How does an antibody grip a surface crowded with carboxylates? Aspartate and glutamate are comfortable in water, and a binder that covers them must make up for the solvation they lose. Our target, a bacterial DUF4178 domain-containing protein, poses this problem across a patch of strands and loops where acidic side chains surround a few aromatic ones.

The target sequence: MAFGFFKKKKKEENKTPHYDPNNIRITDIRAGFFLEYDAKTWEVTEEYEYDWGDNEFSYSFLLRSASEEIYLSLENEGELEIALTNKIRLIKLGEDLDDQIAENKRPPKTITYEGVKYYRDNESPGYYRNTATTKREESIEMITWDYYDDDEEKTISIEQFGEREFEAYIGHYVEEYEFSNILPSSEPPIAL

The starting antibody Fv: VH: EVQLVQSGAEVKKPGSSVKVSCKASGGTFSNRILSWVRQAPGQGLEWMGGIDIKEGVTNYAQKFQGRVTITADESTSTAYMELSSLRSEDTAVYYCARVFKRRPVLTSWGQGTLVTVSS VL: NFMLTQPHSVSESPGKTVTISCTRSSGSIGSYSVYWYQQRPGSAPTTVIYRNTRRASGVPDRFSGSIDSSSNSASLTISGLKTEDEADYYCQSFDDSRRSLVFGGGTKLTVL

Here is the predicted structure of the unmutated complex.
């Protein structure tokens, strides 16, 4: 029995690629990759890791085309869940929403935006980091509330990083087959 | 907010069939994925099968294959579960429940329908 | 094909902590997320934990879920027990080979 040690083992990176070069999946993307969606070429410019505890992770990626940016969220719990989202100002989701969260410690059970009613599904504390700039041990504590509409096709996410520090996202779910031509980068990421 | 309303309790004889209804509201009915789960008195939950209404595809638990039929009627926003060749051990509360489209979890449950099979 | 095994019953005093286990008989517990349902007598079940560890909307923070790969099990932990927590609790996962939902046998929680 080993004493004085209860530390998670670090994984060592393999020298080979983390992907099969003959079959690159959406789950293989990293910052610097390219992919095609909606008849546009997108570069993966930033990568975020969410740590939910118990070795449960999910990922978000900032994708940029010539004139647009979107976020791609990946969760894999036996089946792949993919969402495309955009940042939205919290005030667009509710004029007093930041005050409501500060007072009630959570957003309301429902949010109506542009005629669509969204229902709060969960409250998930966790940690997040930008993988290029922040080590895992320096991940930022946060809490997430996820909402979806009646048809479970549209989603809102509200993330809280401090008492009055929020990010919000709105979007919809997509299928893996909608992405194509996933390519690893042969060049350094382009600075924006 | 009640999303799934089931038909009333039924008393059936062995060898007969029962058809339980589940009327859905909210959202677009054809986008629903619904499951049926039963619970015998004093027993646990048992998944019977489900339907993807948009694709018109059903899947049944092996135990009920050949005895259960799950259907949907879009004009009335109602799903149905029919169980044939009833036995006394089929006495249970039958629930319809909504499957979240992206995860294998039951998010909304009907109130349940008691089916009693007795001679 | 696999089974999820739960203790038939557990009991504990108000204010204490209880843990309900859910052990998968074959294949990895980590293959698919584990969900937990609470069922009060005469009522339909409601979700309390989804995706292994996450609380469903409206569930008190004294409910938590966890996964233990070494014992091939999931656990529901309820701290600060209240009499209103007295209910049946079911774990549930997904069997990919049959594309079917699998429930544990259920655990009756008694709060003495």
């Amino acid at each position: 029995m080993a004493f004085g040690f209860f530390k998670k083992k670090k994984k060592e990176e393999n020298k080979t690629p983390h992907y099969d070069p003959n079959n690159i999946r959406i789950t293989d993307i990293r910052a610097g990759f390219f992919l095609e969606y909606d008849a546009k070429t997108w570069e993966v410019t930033e990568e975020y890791e969410y740590d939910w505890g118990d070795n449960e992770f999910s990922y978000s990626f900032l994708l940029r085309s010539a004139s647009e940016e979107i976020y791609l969220s990946l969760e894999n719990e036996g089946e792949l869940e993919i969402a495309l989202t955009n940042k939205i100002r919290l005030i667009k989701l509710g004029e007093d929403l930041d005050d409501q969260i500060a007072e009630n410690k959570r957003p309301p059970k429902t949010i109506t935006y542009e005629g669509v009613k969204y229902y709060r599904d969960n409250e998930s504390p966790g940690y997040y980091r930008n993988t290029a700039t922040t080590k895992r041990e320096e991940s930022i504590e946060m809490i997430t509330w996820d909402y979806y509409d009646d048809d479970e096709e549209k989603t809102i996410s509200i993330e809280q990083f401090g008492e009055r520090e929020f990010e919000a996202y709105i979007g919809h779910y997509v299928e893996e087959y909608e992405f194509s031509n996933i390519l690893p980068s042969s060049e350094p990421p382009i600075a924006l | 907010e009640v999303q799934l309303v089931q038909s009333g309790a039924e008393v059936k004889k062995p060898g007969s069939s029962v058809k339980v209804s589940c009327k859905a509201s909210g959202g677009t009915f054809s986008n629903r994925i619904l499951s049926w789960v039963r619970q015998a008195p004093g027993q646990g939950l048992e998944w019977m099968g489900g339907i993807d209404i948009k694709e018109g595809v059903t899947n049944y638990a092996q135990k009920f294959q050949g005895r259960v039929t799950i259907t949907a009627d879009e004009s009335t926003s109602t799903a149905y579960m029919e169980l044939s060749s009833l036995r006394s051990e089929d006495t249970a509360v039958y629930y319809c429940a909504r499957v979240f489209k992206r995860r294998p979890v039951l998010t909304s449950w009907g109130q349940g329908t008691l089916v009693t099979v007795s001679s | 094909n696999f089974m999820l095994t739960q203790p038939h019953s557990v009991s504990e005093s108000p204010g204490k902590t209880v843990t309900i286990s859910c052990t998968r008989s074959s294949g990895s517990i980590g293959s698919y997320s584990v969900y937990w349902y609470q069922q009060r007598p005469g009522s339909a079940p409601t979700t309390v934990i989804y995706r292994n560890t996450r609380r469903a909307s409206g569930v008190p923070d004294r409910f938590s879920g966890s996964i233990d790969s070494s014992s091939n099990s999931a656990s529901l932990t309820i701290s600060g027990l209240k009499t209103e927590d007295e209910a049946d609790y079911y774990c549930q996962s997904f069997d990919d080979s049959r594309r079917s939902l699998v429930f544990g046998g259920g655990t009756k929680l008694t709060v003495l």

All structures and binding outcomes here are computed predictions, not laboratory measurements. Numbering runs sequentially along each chain, without an antibody numbering scheme. Binder residues are marked heavy or light, and all others belong to the target. Each mutant is made from and compared with the working design, the best so far.

Our first mutant, heavy G27K with light F94L, shows greatly reduced predicted binding. In the starting design, heavy Gly27 in CDR-H1 just grazes Asp150 and Asp151, while light Phe94 in CDR-L3 has no consistent target contact. The mutant yields no reliable complex to inspect. Either mutation might disturb the shape of its loop, but we cannot separate their effects, and neither is kept.

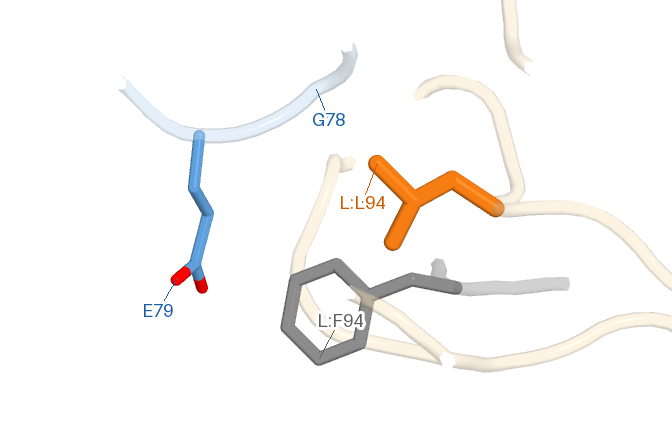
Light F94L near target Gly78 and Glu79, with the old side chain in gray, the new one in orange and target residues in blue. Throughout, dashed lines are the polar contacts of just the one model drawn; some don't hold up in repeat predictions, and the text doesn't count them.

With light R99Y in CDR-L3, affinity is expected to stay about where it is. The arginine has no regular partner, whereas the tyrosine lies against Phe5 and Lys8 near the target's N-terminus. A backbone hydrogen bond also appears between light Arg55 and Glu123. Added contacts need not add up to a benefit, and the working design stays as it is.

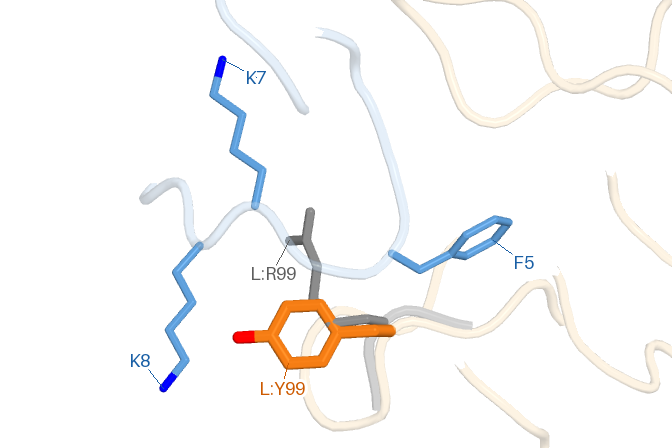
Light R99Y beside target Phe5, Lys7 and Lys8, with the old binder laid onto the new pose.

With light R54N in CDR-L2, modelled binding comes out weaker than for the working design. The arginine rests against Trp52 and forms salt bridges with Glu56 and Glu75. The mutant cannot be placed with confidence, but a short, neutral asparagine presumably lacks both the reach and the charge for this job. We keep the arginine.

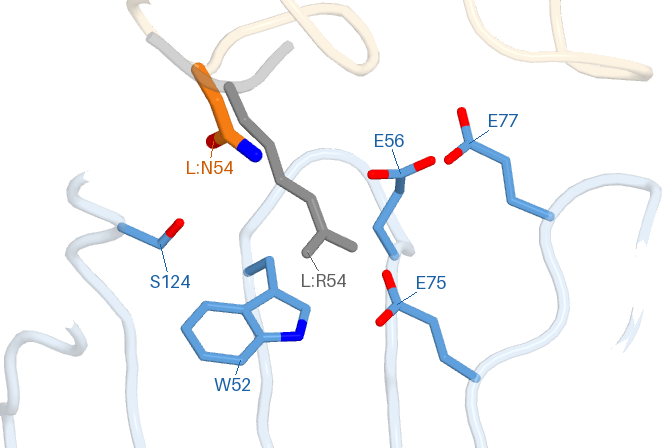
Light R54N with target Trp52, Glu56, Glu75, Glu77 and Ser124.

Relative to the working design, light Y32Q in CDR-L1 leaves the predicted association essentially unaltered. The tyrosine sits against Gly78, while the glutamine only brushes Glu77 and Gly78, and the backbone bond from light Arg55 to Glu123 appears again. The ring seems dispensable, but replacing it earns nothing, so it stays.

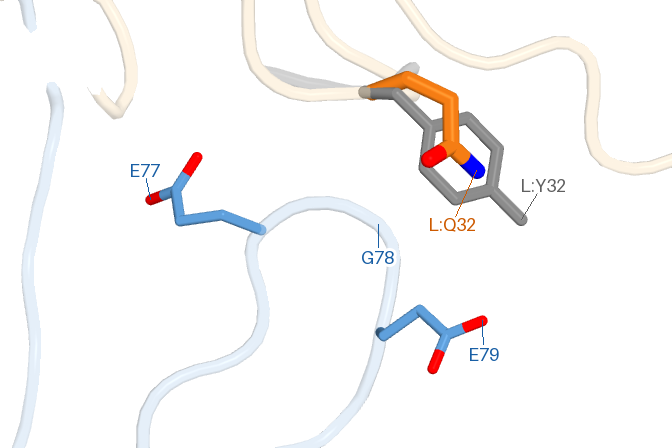
Light Y32Q next to target Glu77, Gly78 and Glu79.

The light S33R mutant, one position along in CDR-L1, shows improved predicted binding. Serine offers a hydrogen bond to Glu77. Arginine forms salt bridges with Glu56 and Glu77 and hydrogen bonds to the backbone of Asn76. Nearby, heavy Arg103 gives up its salt bridge to Glu75, settles against Glu77 and gains a hydrogen bond to Tyr148. The likely advantage is that a long side chain ending in a broad, charged guanidinium group can span acids that serine cannot. This mutant becomes the working design.

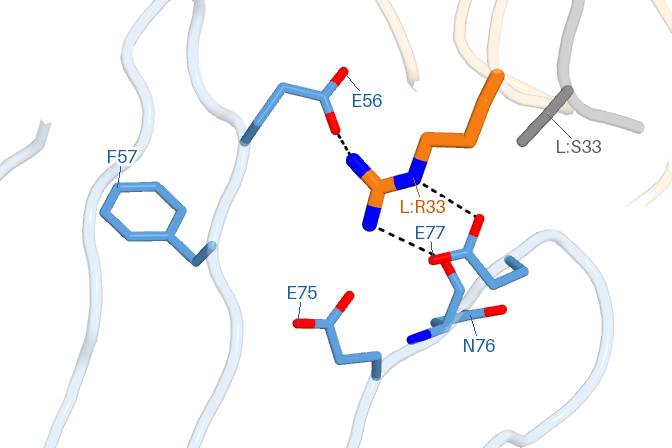
Light S33R among target Glu56, Glu75, Asn76 and Glu77.

If we combine light Y35D with light R54Q, affinity is expected to fall sharply. Light Tyr35 in CDR-L1 only skims Glu77, while light Arg54 now lies against Trp52 and Ser124 and pairs with Glu75. No dependable binding mode emerges for the mutant. Adding a negative charge and removing a positive one could each hurt on an acidic surface, but the pair does not tell us how to divide the cost. Both are dropped.

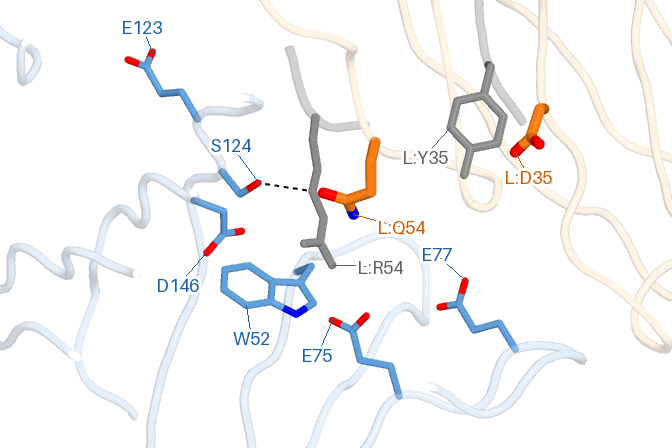
Light R54Q and light Y35D with target Trp52, Glu75, Glu77, Ser124 and Asp146.

With light R54Q alone, computed binding comes out far weaker than for the working design, again without a trustworthy complex. This mutation is therefore enough to cause a large loss, which leaves the separate effect of light Y35D unknown. Neither amide substitutes for the arginine, suggesting that the position needs both a charge for Glu75 and a long side chain to lay against Trp52. Light Arg54 remains.

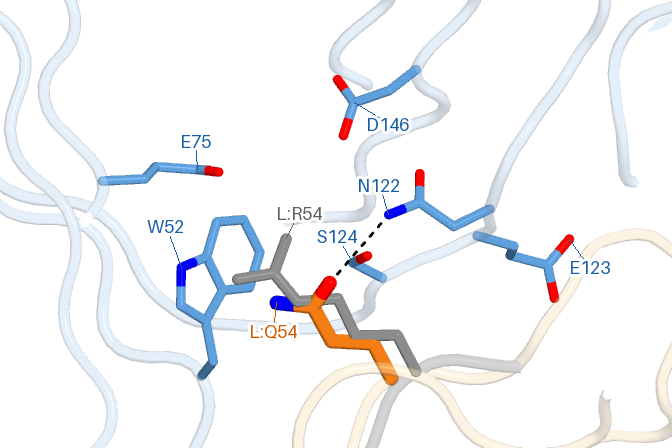
Light R54Q with target Trp52, Glu75, Asn122, Ser124 and Asp146.

Compared with the working design, heavy T28R in CDR-H1 makes little difference to the modelled association. Threonine hydrogen bonds to Asp151 through both backbone and side chain. Arginine keeps the backbone bond, leans on Asp151 and forms salt bridges with Asp151 and Glu153. Elsewhere the gains include a bond from heavy Asn31 to Glu153, but heavy Arg98 loses its bond to the Asp150 backbone and its packing against Glu152. The changes plausibly cancel, and we retain threonine.

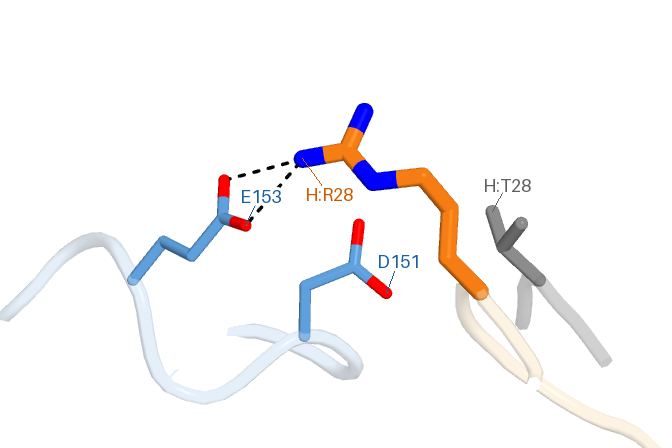
Heavy T28R beside target Asp151 and Glu153.

The mutant carrying heavy P104I and light S57Y shows severely reduced predicted binding. Heavy Pro104 in CDR-H3 nestles against Phe3 and Phe5. Light Ser57 in CDR-L2 hydrogen bonds to the side chain and backbone of Arg120 and lies against Asp121, bonding backbone to backbone. The mutant has no well-defined placement. A tyrosine may be too bulky for so close an approach, or losing proline may loosen the loop. Neither idea is tested separately, and neither mutation goes forward.

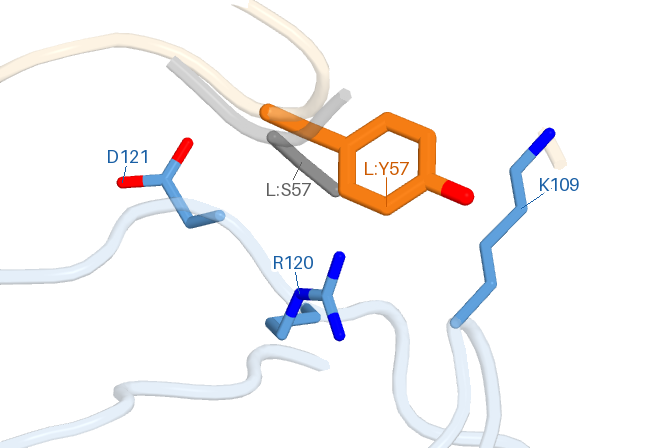
Light S57Y near target Lys109, Arg120 and Asp121.

With heavy V57T in CDR-H2, affinity is predicted to decrease. Valine packs against Phe6, which threonine hardly touches, and heavy Arg103 also loses its packing and salt bridge with Glu77. Valine and threonine have nearly the same shape, so the likely cost is a hydroxyl replacing a methyl beside an aromatic ring. Valine stays.

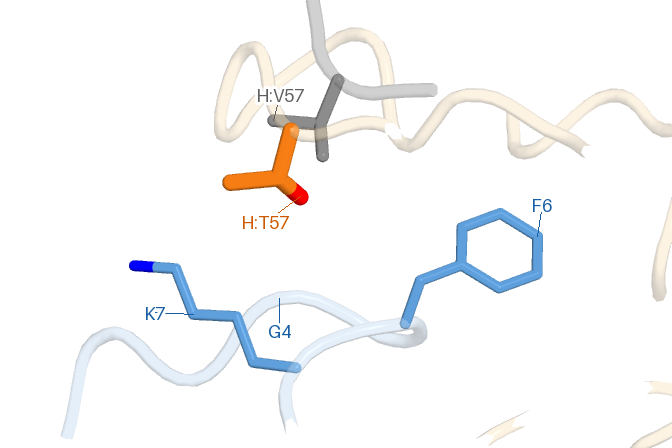
Heavy V57T with target Gly4, Phe6 and Lys7.

With heavy R103Y in CDR-H3, predicted binding comes out weaker than for the working design. The arginine forms salt bridges with Glu77 and Glu81 and a hydrogen bond with Tyr148, whereas tyrosine makes only glancing contact with Glu75 and Glu81. Heavy Arg102 picks up packing against Glu81, but this apparently cannot replace a cation seated between acids. The mutation is set aside.

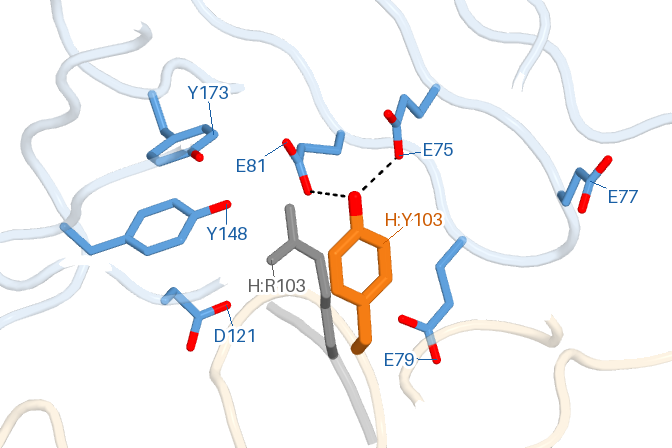
Heavy R103Y among target Glu75, Glu77, Glu81, Asp121 and Tyr148.

Relative to the working design, heavy K101P together with light R33S weakens the computed association. Heavy Lys101 in CDR-H3 pairs with Glu153 and uses its backbone to hydrogen bond with Phe3 and Glu152. Proline, which has neither a charge nor a backbone NH, simply rests on Glu152. Light Ser33 still contacts Glu77 but cannot make the arginine's salt bridges. Since that reversion undoes an earlier gain, we cannot assign the loss to proline. The working design is unchanged.

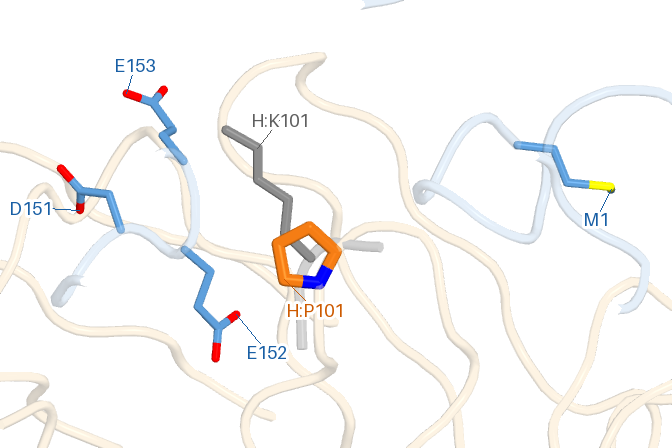
Heavy K101P near target Met1, Asp151, Glu152 and Glu153.

The light Y35K mutant shows much poorer binding in the prediction. The tyrosine has only marginal contact with Glu77, and the mutant gives no reliable complex, so the contacts do not explain the result. The ring may support the neighbouring loops. Evidently, putting a cation near an acid is not sufficient, and we keep the tyrosine.

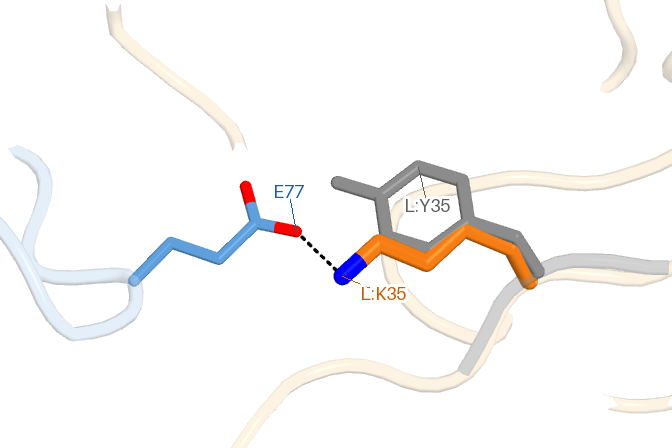
Light Y35K beside target Glu77.

If we introduce heavy K101F, affinity is expected to drop steeply. Phenylalanine cannot reproduce the lysine's salt bridge with Glu153, and its bulk may also upset the backbone bonds to Phe3 and Glu152. This remains an inference, because the mutant's position on the target is uncertain. Lysine is retained.

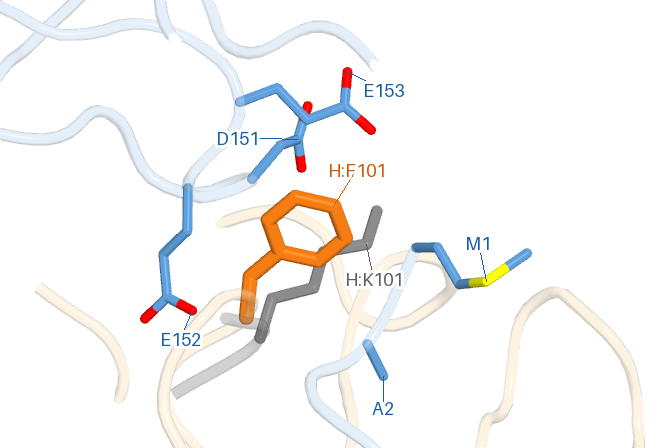
Heavy K101F with target Met1, Ala2, Asp151, Glu152 and Glu153.

With heavy D52I and heavy R102Y, modelled binding comes out stronger than for the working design. In CDR-H2, heavy Asp52 touches Phe6, while the isoleucine has no persistent target contact. In CDR-H3, heavy Arg102 pairs with Glu153 and Glu175 and lies against Tyr173. The tyrosine gives up those salt bridges and packs against Glu81 and Tyr173.

The neighbours adjust too: heavy Lys101 loses its salt bridge to Glu153, heavy Asn31 gains a hydrogen bond to that acid, and heavy Pro104 meets Glu77. An aromatic ring may suit this spot better than a charge does, although the isoleucine could contribute indirectly. The credit belongs to the pair, and both enter the working design.

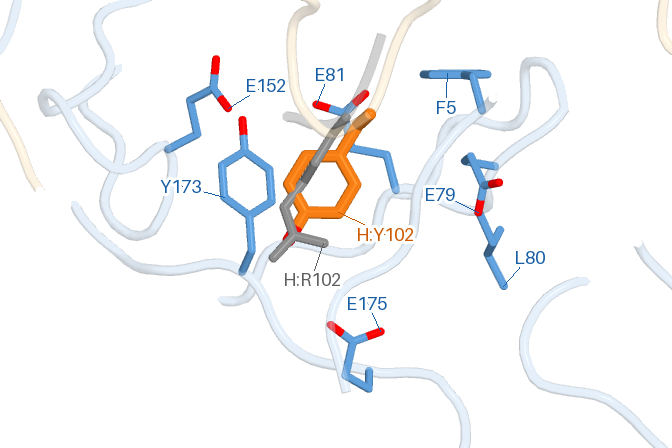
Heavy R102Y among target Glu81, Glu152, Tyr173 and Glu175.

Relative to this working design, light T53V in CDR-L2 strengthens the predicted association. Threonine hydrogen bonds to the backbone of Trp52 and touches Asp54. Valine trades that bond for broader packing across Trp52, Asp54 and Glu56. Salt bridges also appear from heavy Arg103 to Asp121 and from light Arg51 to Glu81, along with a hydrogen bond from light Arg54 to Ser124. A nonpolar side chain beside the tryptophan probably helps seat the loop. We carry the valine forward.

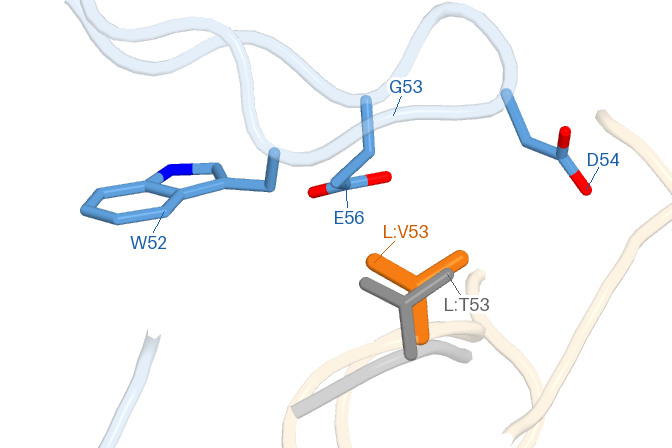
Light T53V with target Trp52, Gly53, Asp54 and Glu56.

The best design of the series thus carries heavy D52I and R102Y with light S33R and T53V. Its interface is confidently modelled, and its predicted binding is far better than that of the start.

Its sequence: VH: EVQLVQSGAEVKKPGSSVKVSCKASGGTFSNRILSWVRQAPGQGLEWMGGIIIKEGVTNYAQKFQGRVTITADESTSTAYMELSSLRSEDTAVYYCARVFKYRPVLTSWGQGTLVTVSS VL: NFMLTQPHSVSESPGKTVTISCTRSSGSIGSYRVYWYQQRPGSAPTTVIYRNVRRASGVPDRFSGSIDSSSNSASLTISGLKTEDEADYYCQSFDDSRRSLVFGGGTKLTVL

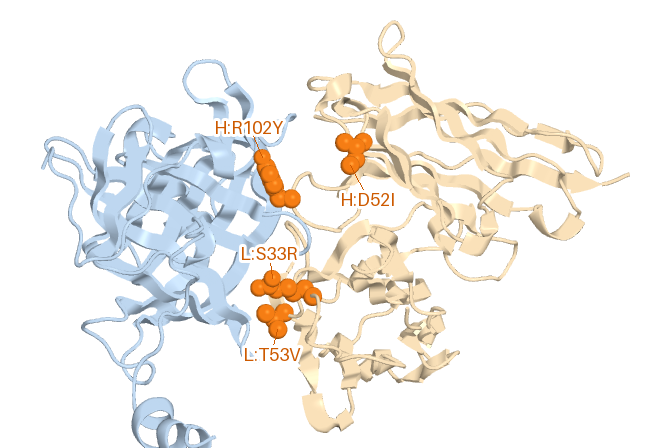
The whole final complex, with the target in pale blue, the binder in pale orange and the side chains that differ from the start as orange spheres.

What does this target want from a binder? The predictions favor arginines that reach into its clusters of acids. In the final model, light Arg33 engages Glu56 and Glu75, light Arg51 engages Glu75, Glu77 and Glu81, and heavy Arg103 bridges Glu81 and Asp121. Light Arg54 lies against Trp52 and now pairs with Asp146. Heavy Arg32 and heavy Arg98 hold Asp151 and Glu152, although their importance, like that of light Arg51, rests on contacts alone.

Beside the target's aromatic residues, the predictions favor packing: valine at light 53 against Trp52, valine over threonine at heavy 57, and tyrosine at heavy 102 against Tyr173, at least when accompanied by heavy Ile52. They also support keeping lysine at heavy 101, tyrosine at light 35 and, less separably, the small polar light Ser57 and the rigid heavy Pro104.

The changes to avoid are amides at light 54, tyrosine at heavy 103, phenylalanine at heavy 101 and lysine at light 35. Even on so acidic a surface, extra positive charge is predicted to help only where it fits.